Designing a minibinder against a RelE/ParE family toxin

The target is a bacterial type II toxin-antitoxin system RelE/ParE family toxin, with the sequence: MQCTTHYPTREKVISRTTLRLTDAAASDLAEIWKHIAVEASEEIATRFLTCVVARFDQVLRFPMSGSPRPQLATHLRVIFHDNYAIYYLPRLNEIVIVRVLHGSRDLEAIAEEEGFAL

The starting binder is: MDAFFDALQENFDDIDGDLDVYRDDDDGEYYIKPLGDEDKIAPLDADNDLDLLTSVLRFLLRLSSSSSSSFSDKIKNYQKKFIKPFLEYKFNQ

Here is the predicted structure of the unmutated complex.
């Protein structure tokens, strides 16, 4: 599983940046976990979380590595795991995980629902 | 793990009284149970933070599949409320 081999466990990662999830992002993850657990297996759903955790670690280490999406929100960036887009805001002292959405979701409708707000 | 668990336990106490998540002092292992139903105590896998989270999510999923629809909606809310503090604590240590 490619997403699980990038944990930096051997050296102290010097980071003053914290991670925060919006309530919407937490809801996104719960729904995806449940959907995969019911439709495929709990093991596959857990691997999804493991891979998402690896992506969170990546953006904490490299906040500007995601692609900009200014049309959705100022300073918003996206990084991907499989067909899932992880939307985040890199701020001075934190990374805010704003949404985790399947790539088929209607981004325009979601943006109208305050879906990319903090 | 004890500080991580303590932070999560405070979130359970703030939500309502349907679930009890605790560490047994005699064996040092972590457990979850519905309040008022000691026959449904289940152990949690606490080898690491993610295993603990997925053990809780699995327990809640199985509890919701055996429950009424109104209780199932309540359990879905618990799944959301576990994920945020788990992940934030994991990365902010």
């Amino acid at each position: 599983m490619q997403c699980t081999t990038h944990y930096p466990t051997r050296e102290k990662v010097i980071s003053r940046t914290t991670l925060r999830l919006t309530d919407a992002a937490a809801s996104d993850l719960a729904e995806i976990w449940k959907h995969i657990a019911v439709e495929a297996s709990e093991e596959i759903a857990t691997r999804f979380l493991t891979c998402v955790v690896a992506r969170f670690d990546q953006v904490l280490r490299f906040p500007m590595s995601g692609s900009p999406r200014p049309q959705l929100a100022t300073h918003l960036r996206v990084i991907f795991h499989d067909n899932y887009a992880i939307y985040y805001l890199p701020r001075l002292n934190e990374i805010v995980i704003v949404r985790v959405l399947h790539g088929s979701r209607d981004l325009e409708a979601i943006a109208e629902e305050e879906g990319f707000a903090l | 793990m004890d500080a991580f668990f303590d932070a999560l336990q405070e979130n359970f106490d703030d939500i309502d009284g349907d679930l009890d998540v605790y560490r047994d002092d005699d064996d040092g292992e972590y457990y979850i149970k519905p309040l008022g139903d000691e026959d449904k105590i289940a152990p949690l896998d606490a080898d690491n933070d993610l295993d603990l989270l997925t053990s809780v999510l699995r327990f809640l999923l199985r509890l919701s599949s055996s429950s009424s629809s109104s209780f199932s909606d309540k359990i879905k809310n618990y799944q959301k409320k576990f994920i945020k503090p788990f992940l934030e604590y994991k990365f902010n240590q």

Every structure and outcome below is a computed prediction, unverified by experiment.

Mutant 1. Binder substitutions L50->V and K90->E are predicted to be unfavorable for binding. In the binder's second helix, L50 rests against target T50, while the shorter valine only grazes target T46 and T50. In the third helix, K90 lies against target V53, and glutamate makes no lasting contact. Binder K84 gains a salt bridge to target D23, apparently too little compensation. The starting binder remains the working design.

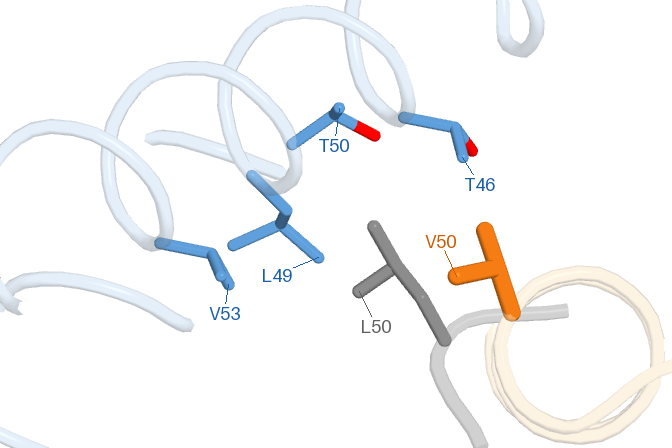
L50->V near target T46, L49, T50 and V53, with the old side chain gray, the new one orange and target residues blue. Here and below, any dashes link polar atoms that lie close in one sampled model; some don't hold up in repeat predictions, and the text doesn't count them.

Mutant 2. Here L50->V, R58->A, K76->D and F86->L together raise predicted binding. Binder K76 sat near the like charge of target K34, and aspartate turns that repulsion into a salt bridge. V50 now nestles against target L49, T50 and V53. A58 gives up arginine's salt bridge to target E42 but fits against W33 and E42, while binder T54 gains a hydrogen bond to target T46. Position 86 stays off the interface. The charge reversal is an attractive explanation, though no substitution is tested alone. All four enter the working design.

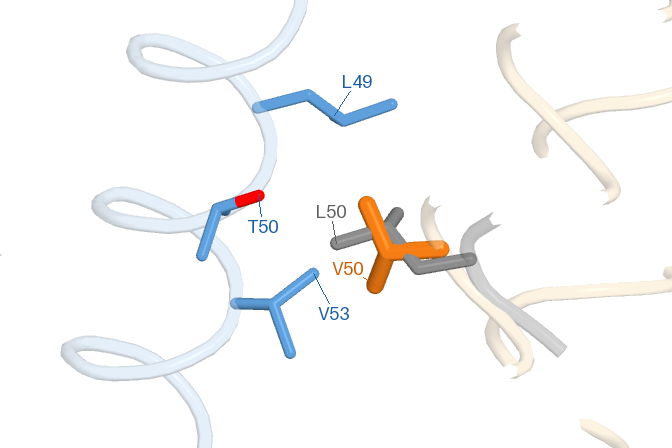
L50->V beside target L49, T50 and V53.

Mutant 3. Our model estimates that A58->V, I83->A, K84->Q and K90->N diminish binding. The binder adopts a different pose, with V58 on target T46 instead of W33 and E42. Alanine loses I83's hold on target A26, L29 and A30, and glutamine loses K84's hydrogen bond to the target L21 backbone. N90 trades target V53 for a hydrogen bond to R16, which seems a poor return for those losses.

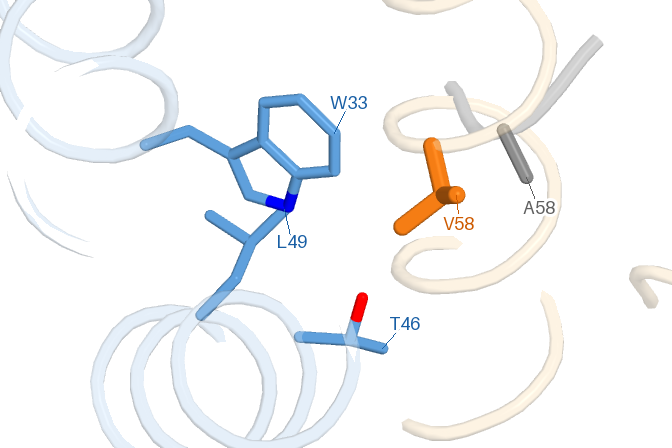
A58->V with target W33, T46 and L49, the old binder overlaid on the new pose.

Mutant 4. If L53->V, A58->G, L61->I and I83->A are introduced, the predicted verdict is severe impairment. Binder V53 loses leucine's faint touch on target L49, G58 only brushes target W33 and T46, and A83 hardly reaches target A26. As the pose shifts, I61 keeps target W33 and K34 but swaps V38 for A30. Trimming several side chains at once probably leaves too little nonpolar surface in contact.

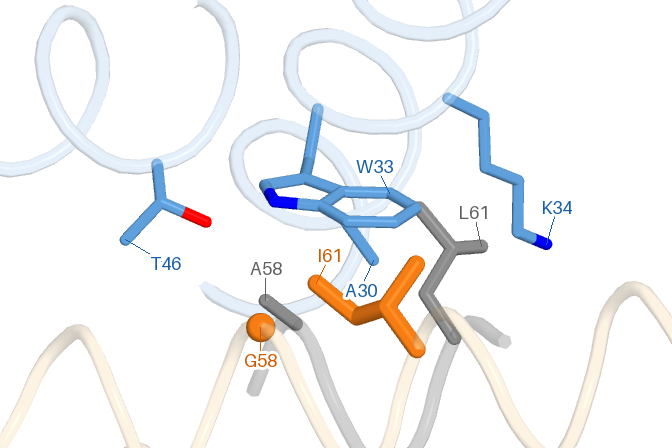
L61->I and A58->G with target A30, W33, K34 and T46, the old binder overlaid on the new pose.

Mutant 5. Relative to the working design, L53->I, L61->I, L87->M and F91->H make a far poorer predicted binder. The model cannot place it reliably, so only the old contacts are informative. Binder L53 skimmed target L49, L61 covered W33, K34 and V38, and L87 met L21. Binder F91 lay among target L19, V53, F56, D57 and L60, a mostly hydrophobic patch that may suit the more polar histidine badly.

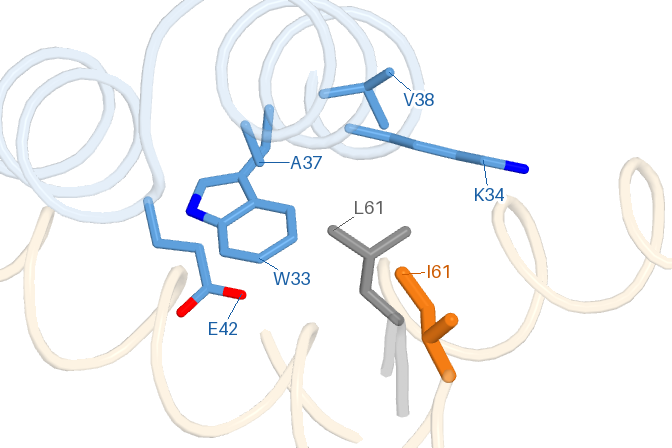
L61->I with target W33, K34, A37, V38 and E42, the mutant overlaid on the earlier pose.

Mutant 6. There is reason to expect that D51->N and E88->R make binding much weaker. No dependable pose emerges. Binder D51 had only a glancing contact with target T46, but E88 lay along target R20 and hydrogen-bonded to the L21 backbone. An arginine there would put one positive charge beside another, a plausible cause.

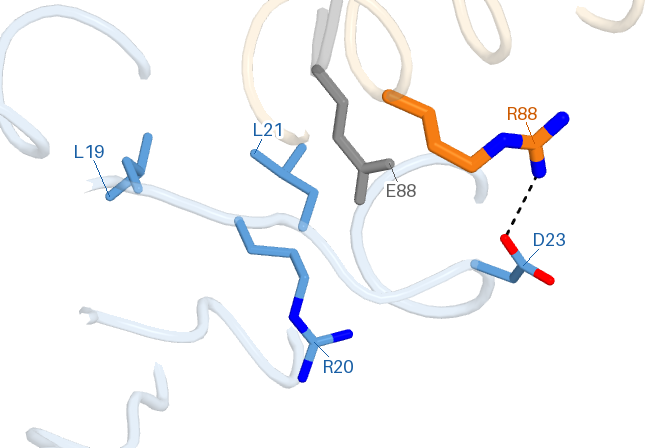
E88->R near target L19, R20, L21 and D23.

Mutant 7. The combination T54->Y, K84->W, F91->M and N92->T is predicted to be highly unfavorable for binding, and its placement is uncertain. It puts several hydrogen bonds at risk: binder T54 to target T46, binder K84 to the target L21 backbone, and binder N92 to the target L19 backbone. Methionine also removes F91's ring from its hydrophobic patch. The blame cannot be divided.

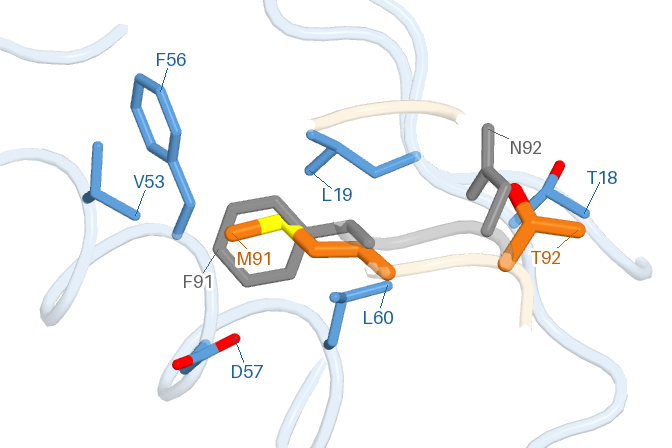
F91->M and N92->T with target T18, L19, V53, F56, D57 and L60.

Mutant 8. Here L61->F and Q79->K lower predicted binding. Phenylalanine keeps leucine's contacts with target W33 and V38 but loses K34. Binder Q79 lightly touched target A30, W33 and K34, whereas lysine makes no stable contact. The salt bridge from binder D76 to target K34 also disappears, as does T54's hydrogen bond to target T46. A bulkier ring and an added positive charge may both disturb this region.

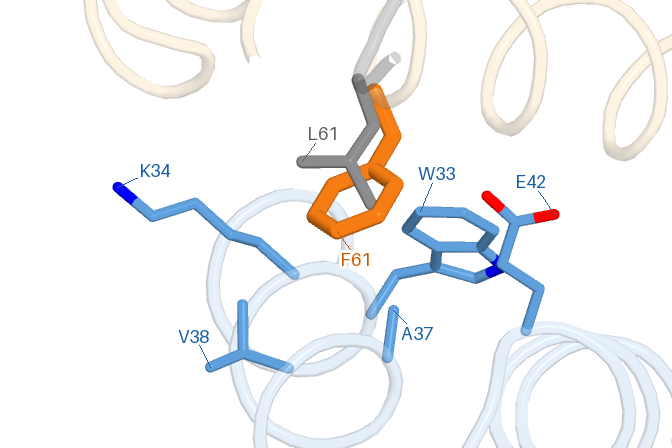
L61->F beside target W33, K34, A37, V38 and E42.

Mutant 9. By our model's estimate, L57->E and N92->S greatly diminish binding. Serine preserves asparagine's contact with target T18 and its hydrogen bond to the L19 backbone. Glutamate, however, leaves target W33 for L49, and the pose shifts, moving binder T54's hydrogen bond from target T46 to T50. Losing leucine's hydrophobic contact with the tryptophan looks the likelier cause.

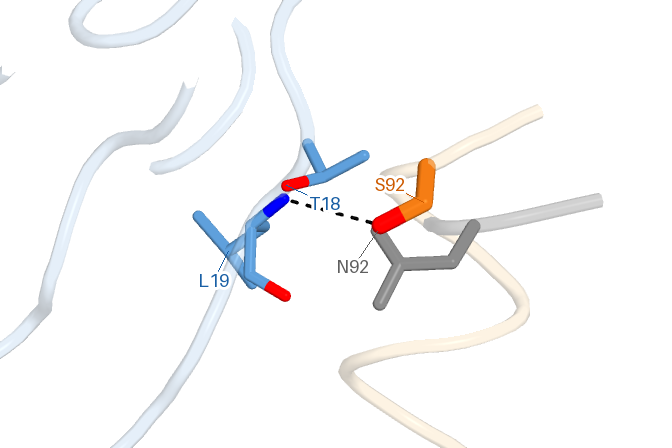
N92->S beside target T18 and L19.

Mutant 10. With L57->F and R62->T, the predicted verdict is heavy impairment. Binder F57 also leaves target W33, settling against L29, A30 and L49. Threonine cannot reproduce R62's salt bridge to target E42 and only skims W33 and E42. Binder T54 again switches from target T46 to T50. Hydrophobicity alone may not be enough at position 57, although the lost salt bridge clouds the comparison.

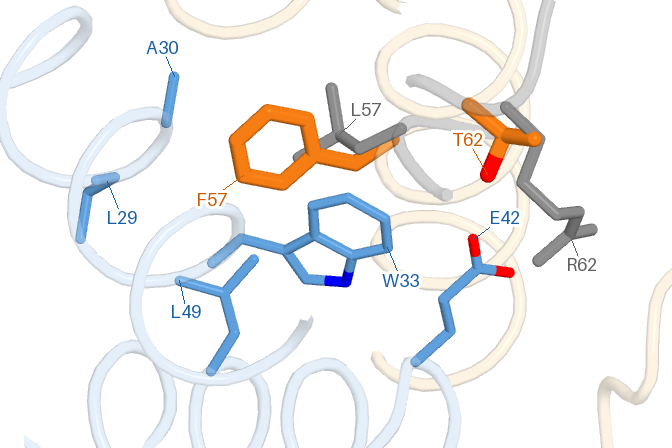
L57->F and R62->T with target L29, A30, W33, E42 and L49, the old binder overlaid on the new pose.

Mutant 11. Compared with the working design, L57->T and L61->V give a much poorer predicted binder. Both smaller residues still touch target W33, but V61 no longer reaches target V38, and binder T54 loses its hydrogen bond to target T46. Despite some new contacts elsewhere, these short, beta-branched side chains probably cover the tryptophan less well than leucines, and they are less at home in a helix.

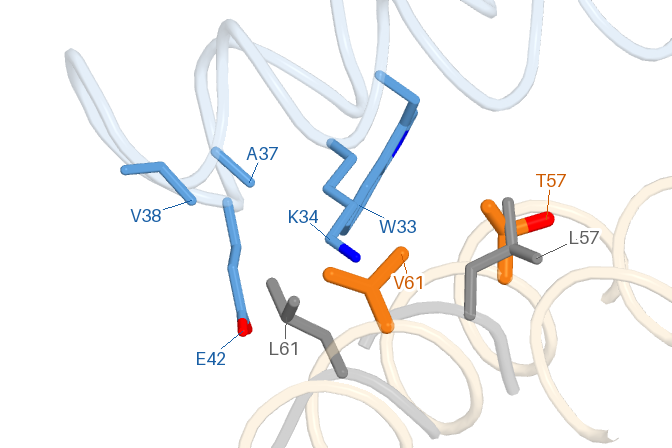
L61->V and L57->T with target W33, K34, A37, V38 and E42.

Mutant 12. We expect A58->L, Q79->A, L86->Y and E88->D to make binding far weaker. Binder D88 retains glutamate's contacts with target R20 and L21, Y86 stays off the interface, and A79 keeps only a light touch on target A30. L58 meets target E42 but not W33, while binder L61 loses target K34 and T54 loses its bond to target T46. Crowding at position 58 is possible, but the contacts do not fully explain so large a drop.

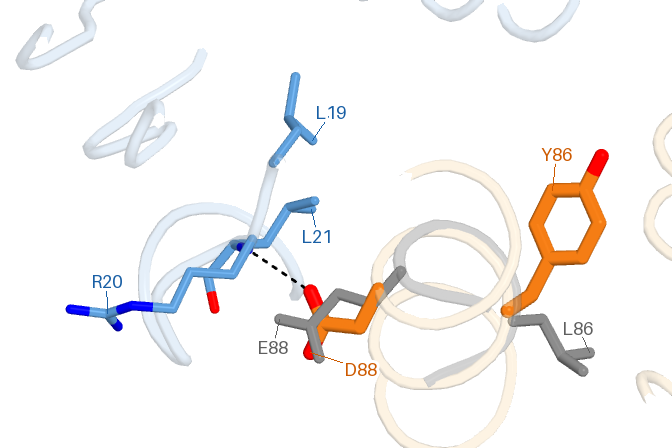
E88->D and L86->Y with target L19, R20 and L21.

Mutant 13. The set L53->F, T54->F, D76->Q and N92->F is predicted to be strongly unfavorable for binding. No trustworthy complex results. Adjacent binder rings may crowd target T46 and L49, and phenylalanine lacks the polar groups of T54 and N92. Glutamine also removes the charge that paired with target K34.

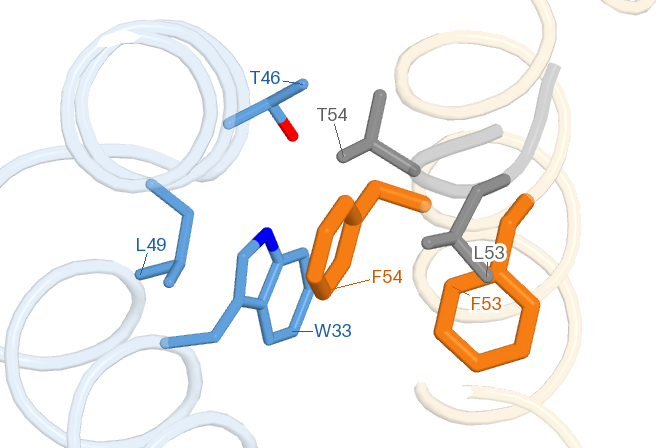
T54->F and L53->F with target W33, T46 and L49.

Mutant 14. Here F82->L and L87->M raise predicted binding. Binder position 82 has no persistent target contact before or after. L87 touched only target L21, whereas the longer, flexible methionine also reaches L49 and V53, linking a target strand to a target helix. That better filling is the likely gain, though an indirect effect of L82 is possible. L87->M also appeared in mutant 5, where its companions may have masked any benefit. Both substitutions join the working design.

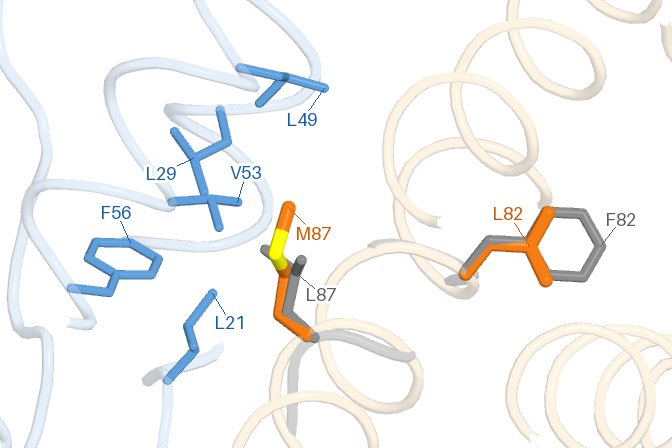
L87->M and F82->L with target L21, L29, L49, V53 and F56.

Mutant 15. Our model estimates that Y89->E and K90->E sharply diminish binding, leaving the pose unresolved. Binder Y89 had no regular target contact, but K90 lay on target V53, a contact glutamate failed to keep in mutant 1. Two more acids beside binder E88 might also destabilize the end of the helix.

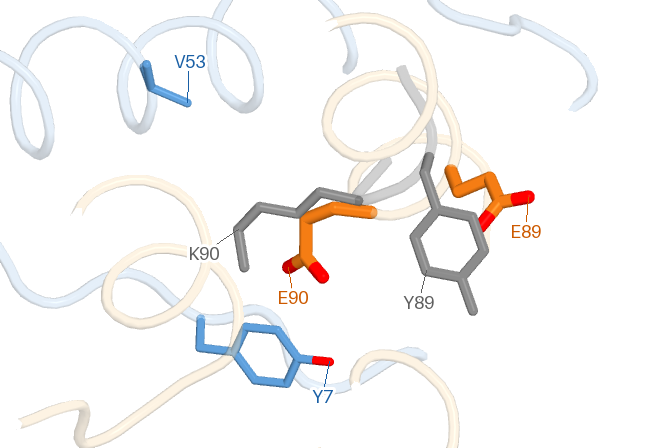
K90->E and Y89->E with target Y7 and V53.

Mutant 16. If F12->S and K84->L are introduced, the predicted verdict is impairment. Leucine contacts target L21 and A26 but loses K84's hydrogen bond to the L21 backbone. The pose shifts, and binder T54 moves from target T46 to T50. Position 12, in the binder's first helix, is off the interface either way, but losing its ring could loosen the fold.

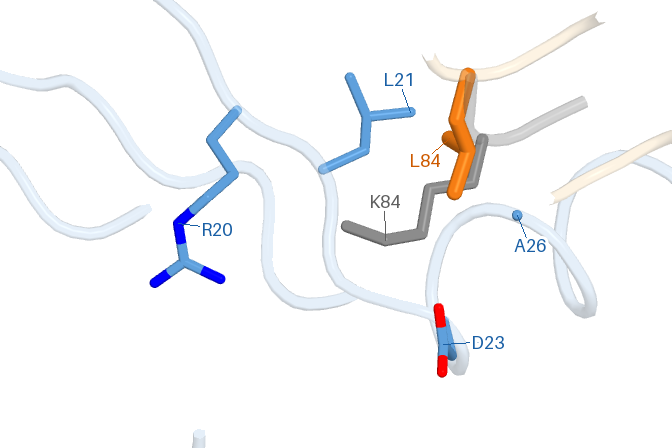
K84->L beside target R20, L21, D23 and A26.

Mutant 17. Against the working design, D51->T, R62->L, Q79->H and K80->E make a far poorer predicted binder, with no credible placement. Binder D51 and Q79 had only marginal contacts, but R62 formed a salt bridge with target E42, and K80 one with target E31. Leucine removes the first pairing, and glutamate would probably turn the second into repulsion.

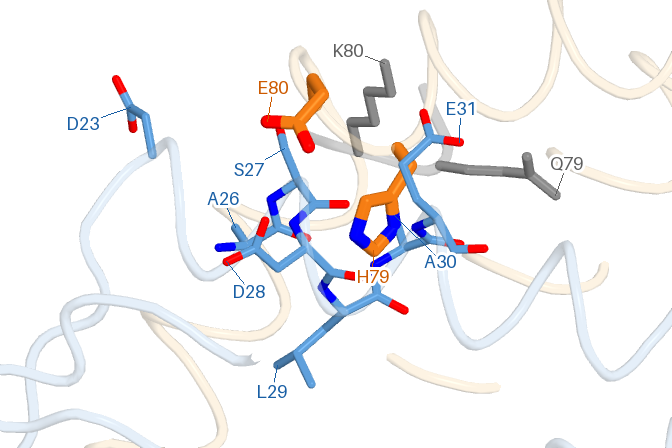
K80->E and Q79->H with target D23 and A26 through E31, the mutant overlaid on the earlier pose.

Mutant 18. There is reason to expect that D51->L, A58->M, L61->K and E88->Q make binding much weaker. The pose is too uncertain to read. Binder K61 would bring a charge to leucine's place by target W33, V38 and the positive K34. M58 adds bulk where alanine fitted, and Q88 removes the negative charge beside target R20. Any of these could contribute.

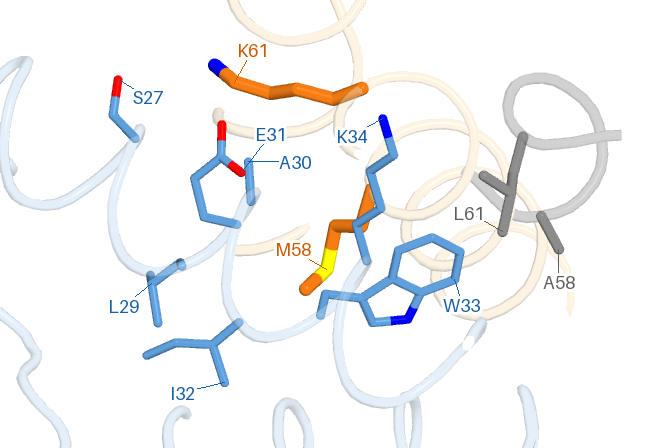
L61->K and A58->M with target S27 and L29 through K34, the mutant overlaid on the earlier pose.

Mutant 19. Together, R62->Q, M87->A, E88->A and F91->Y are predicted to be very unfavorable for binding, and the model settles on no reliable pose. Binder Q62 cannot form a salt bridge with target E42. The alanines strip away side chains that met target L21, L49, V53 and R20, and tyrosine adds a hydroxyl to F91's largely nonpolar site. The losses probably compound.

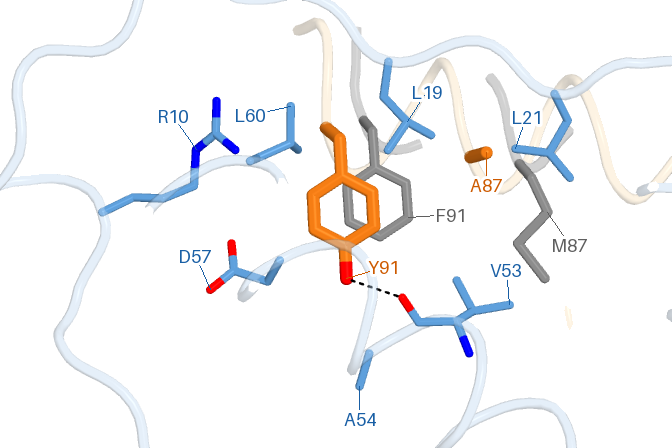
F91->Y and M87->A with target R10, L19, L21, V53, A54, D57 and L60.

The best design overall is mutant 14, which carries L50->V, R58->A, K76->D, F82->L, F86->L and L87->M. It is predicted to bind far better than the starting binder, and its interface is modelled with confidence.

Its sequence is: MDAFFDALQENFDDIDGDLDVYRDDDDGEYYIKPLGDEDKIAPLDADNDVDLLTSVLAFLLRLSSSSSSSFSDKIDNYQKKLIKPLMEYKFNQ

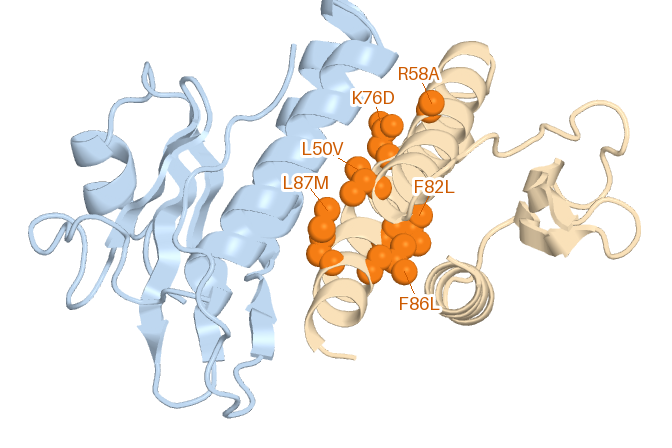
The final complex, with the target pale blue, the binder pale orange and side chains that differ from the start as orange spheres.

What does this target want from a binder? Since every mutant combines substitutions, the preferences at single positions are inferences. On the binder's second helix, the predictions favor leucines at 57 and 61 and a small alanine at 58 around target W33. Valine at 50 suits target L49, T50 and V53, and threonine at 54 supplies a hydrogen bond to target T46 that many poorer mutants lose.

On the third helix, they favor hydrophobic side chains: isoleucine at 83 for target A26, L29 and A30, methionine at 87 for L21, L49 and V53, and phenylalanine at 91 for the patch around L19, F56 and L60. Binder K90 lies on target V53, while binder K84, E88 and N92 hydrogen-bond to the target's strand backbone at L19 and L21.

They also favor complementary charges, with binder R62 facing target E42, binder D76 facing target K34, and binder K80 facing target E31. The changes they discourage are placing like charges together, shrinking the hydrophobic anchors or making them polar, and adding bulk at binder positions 54, 58 and 61.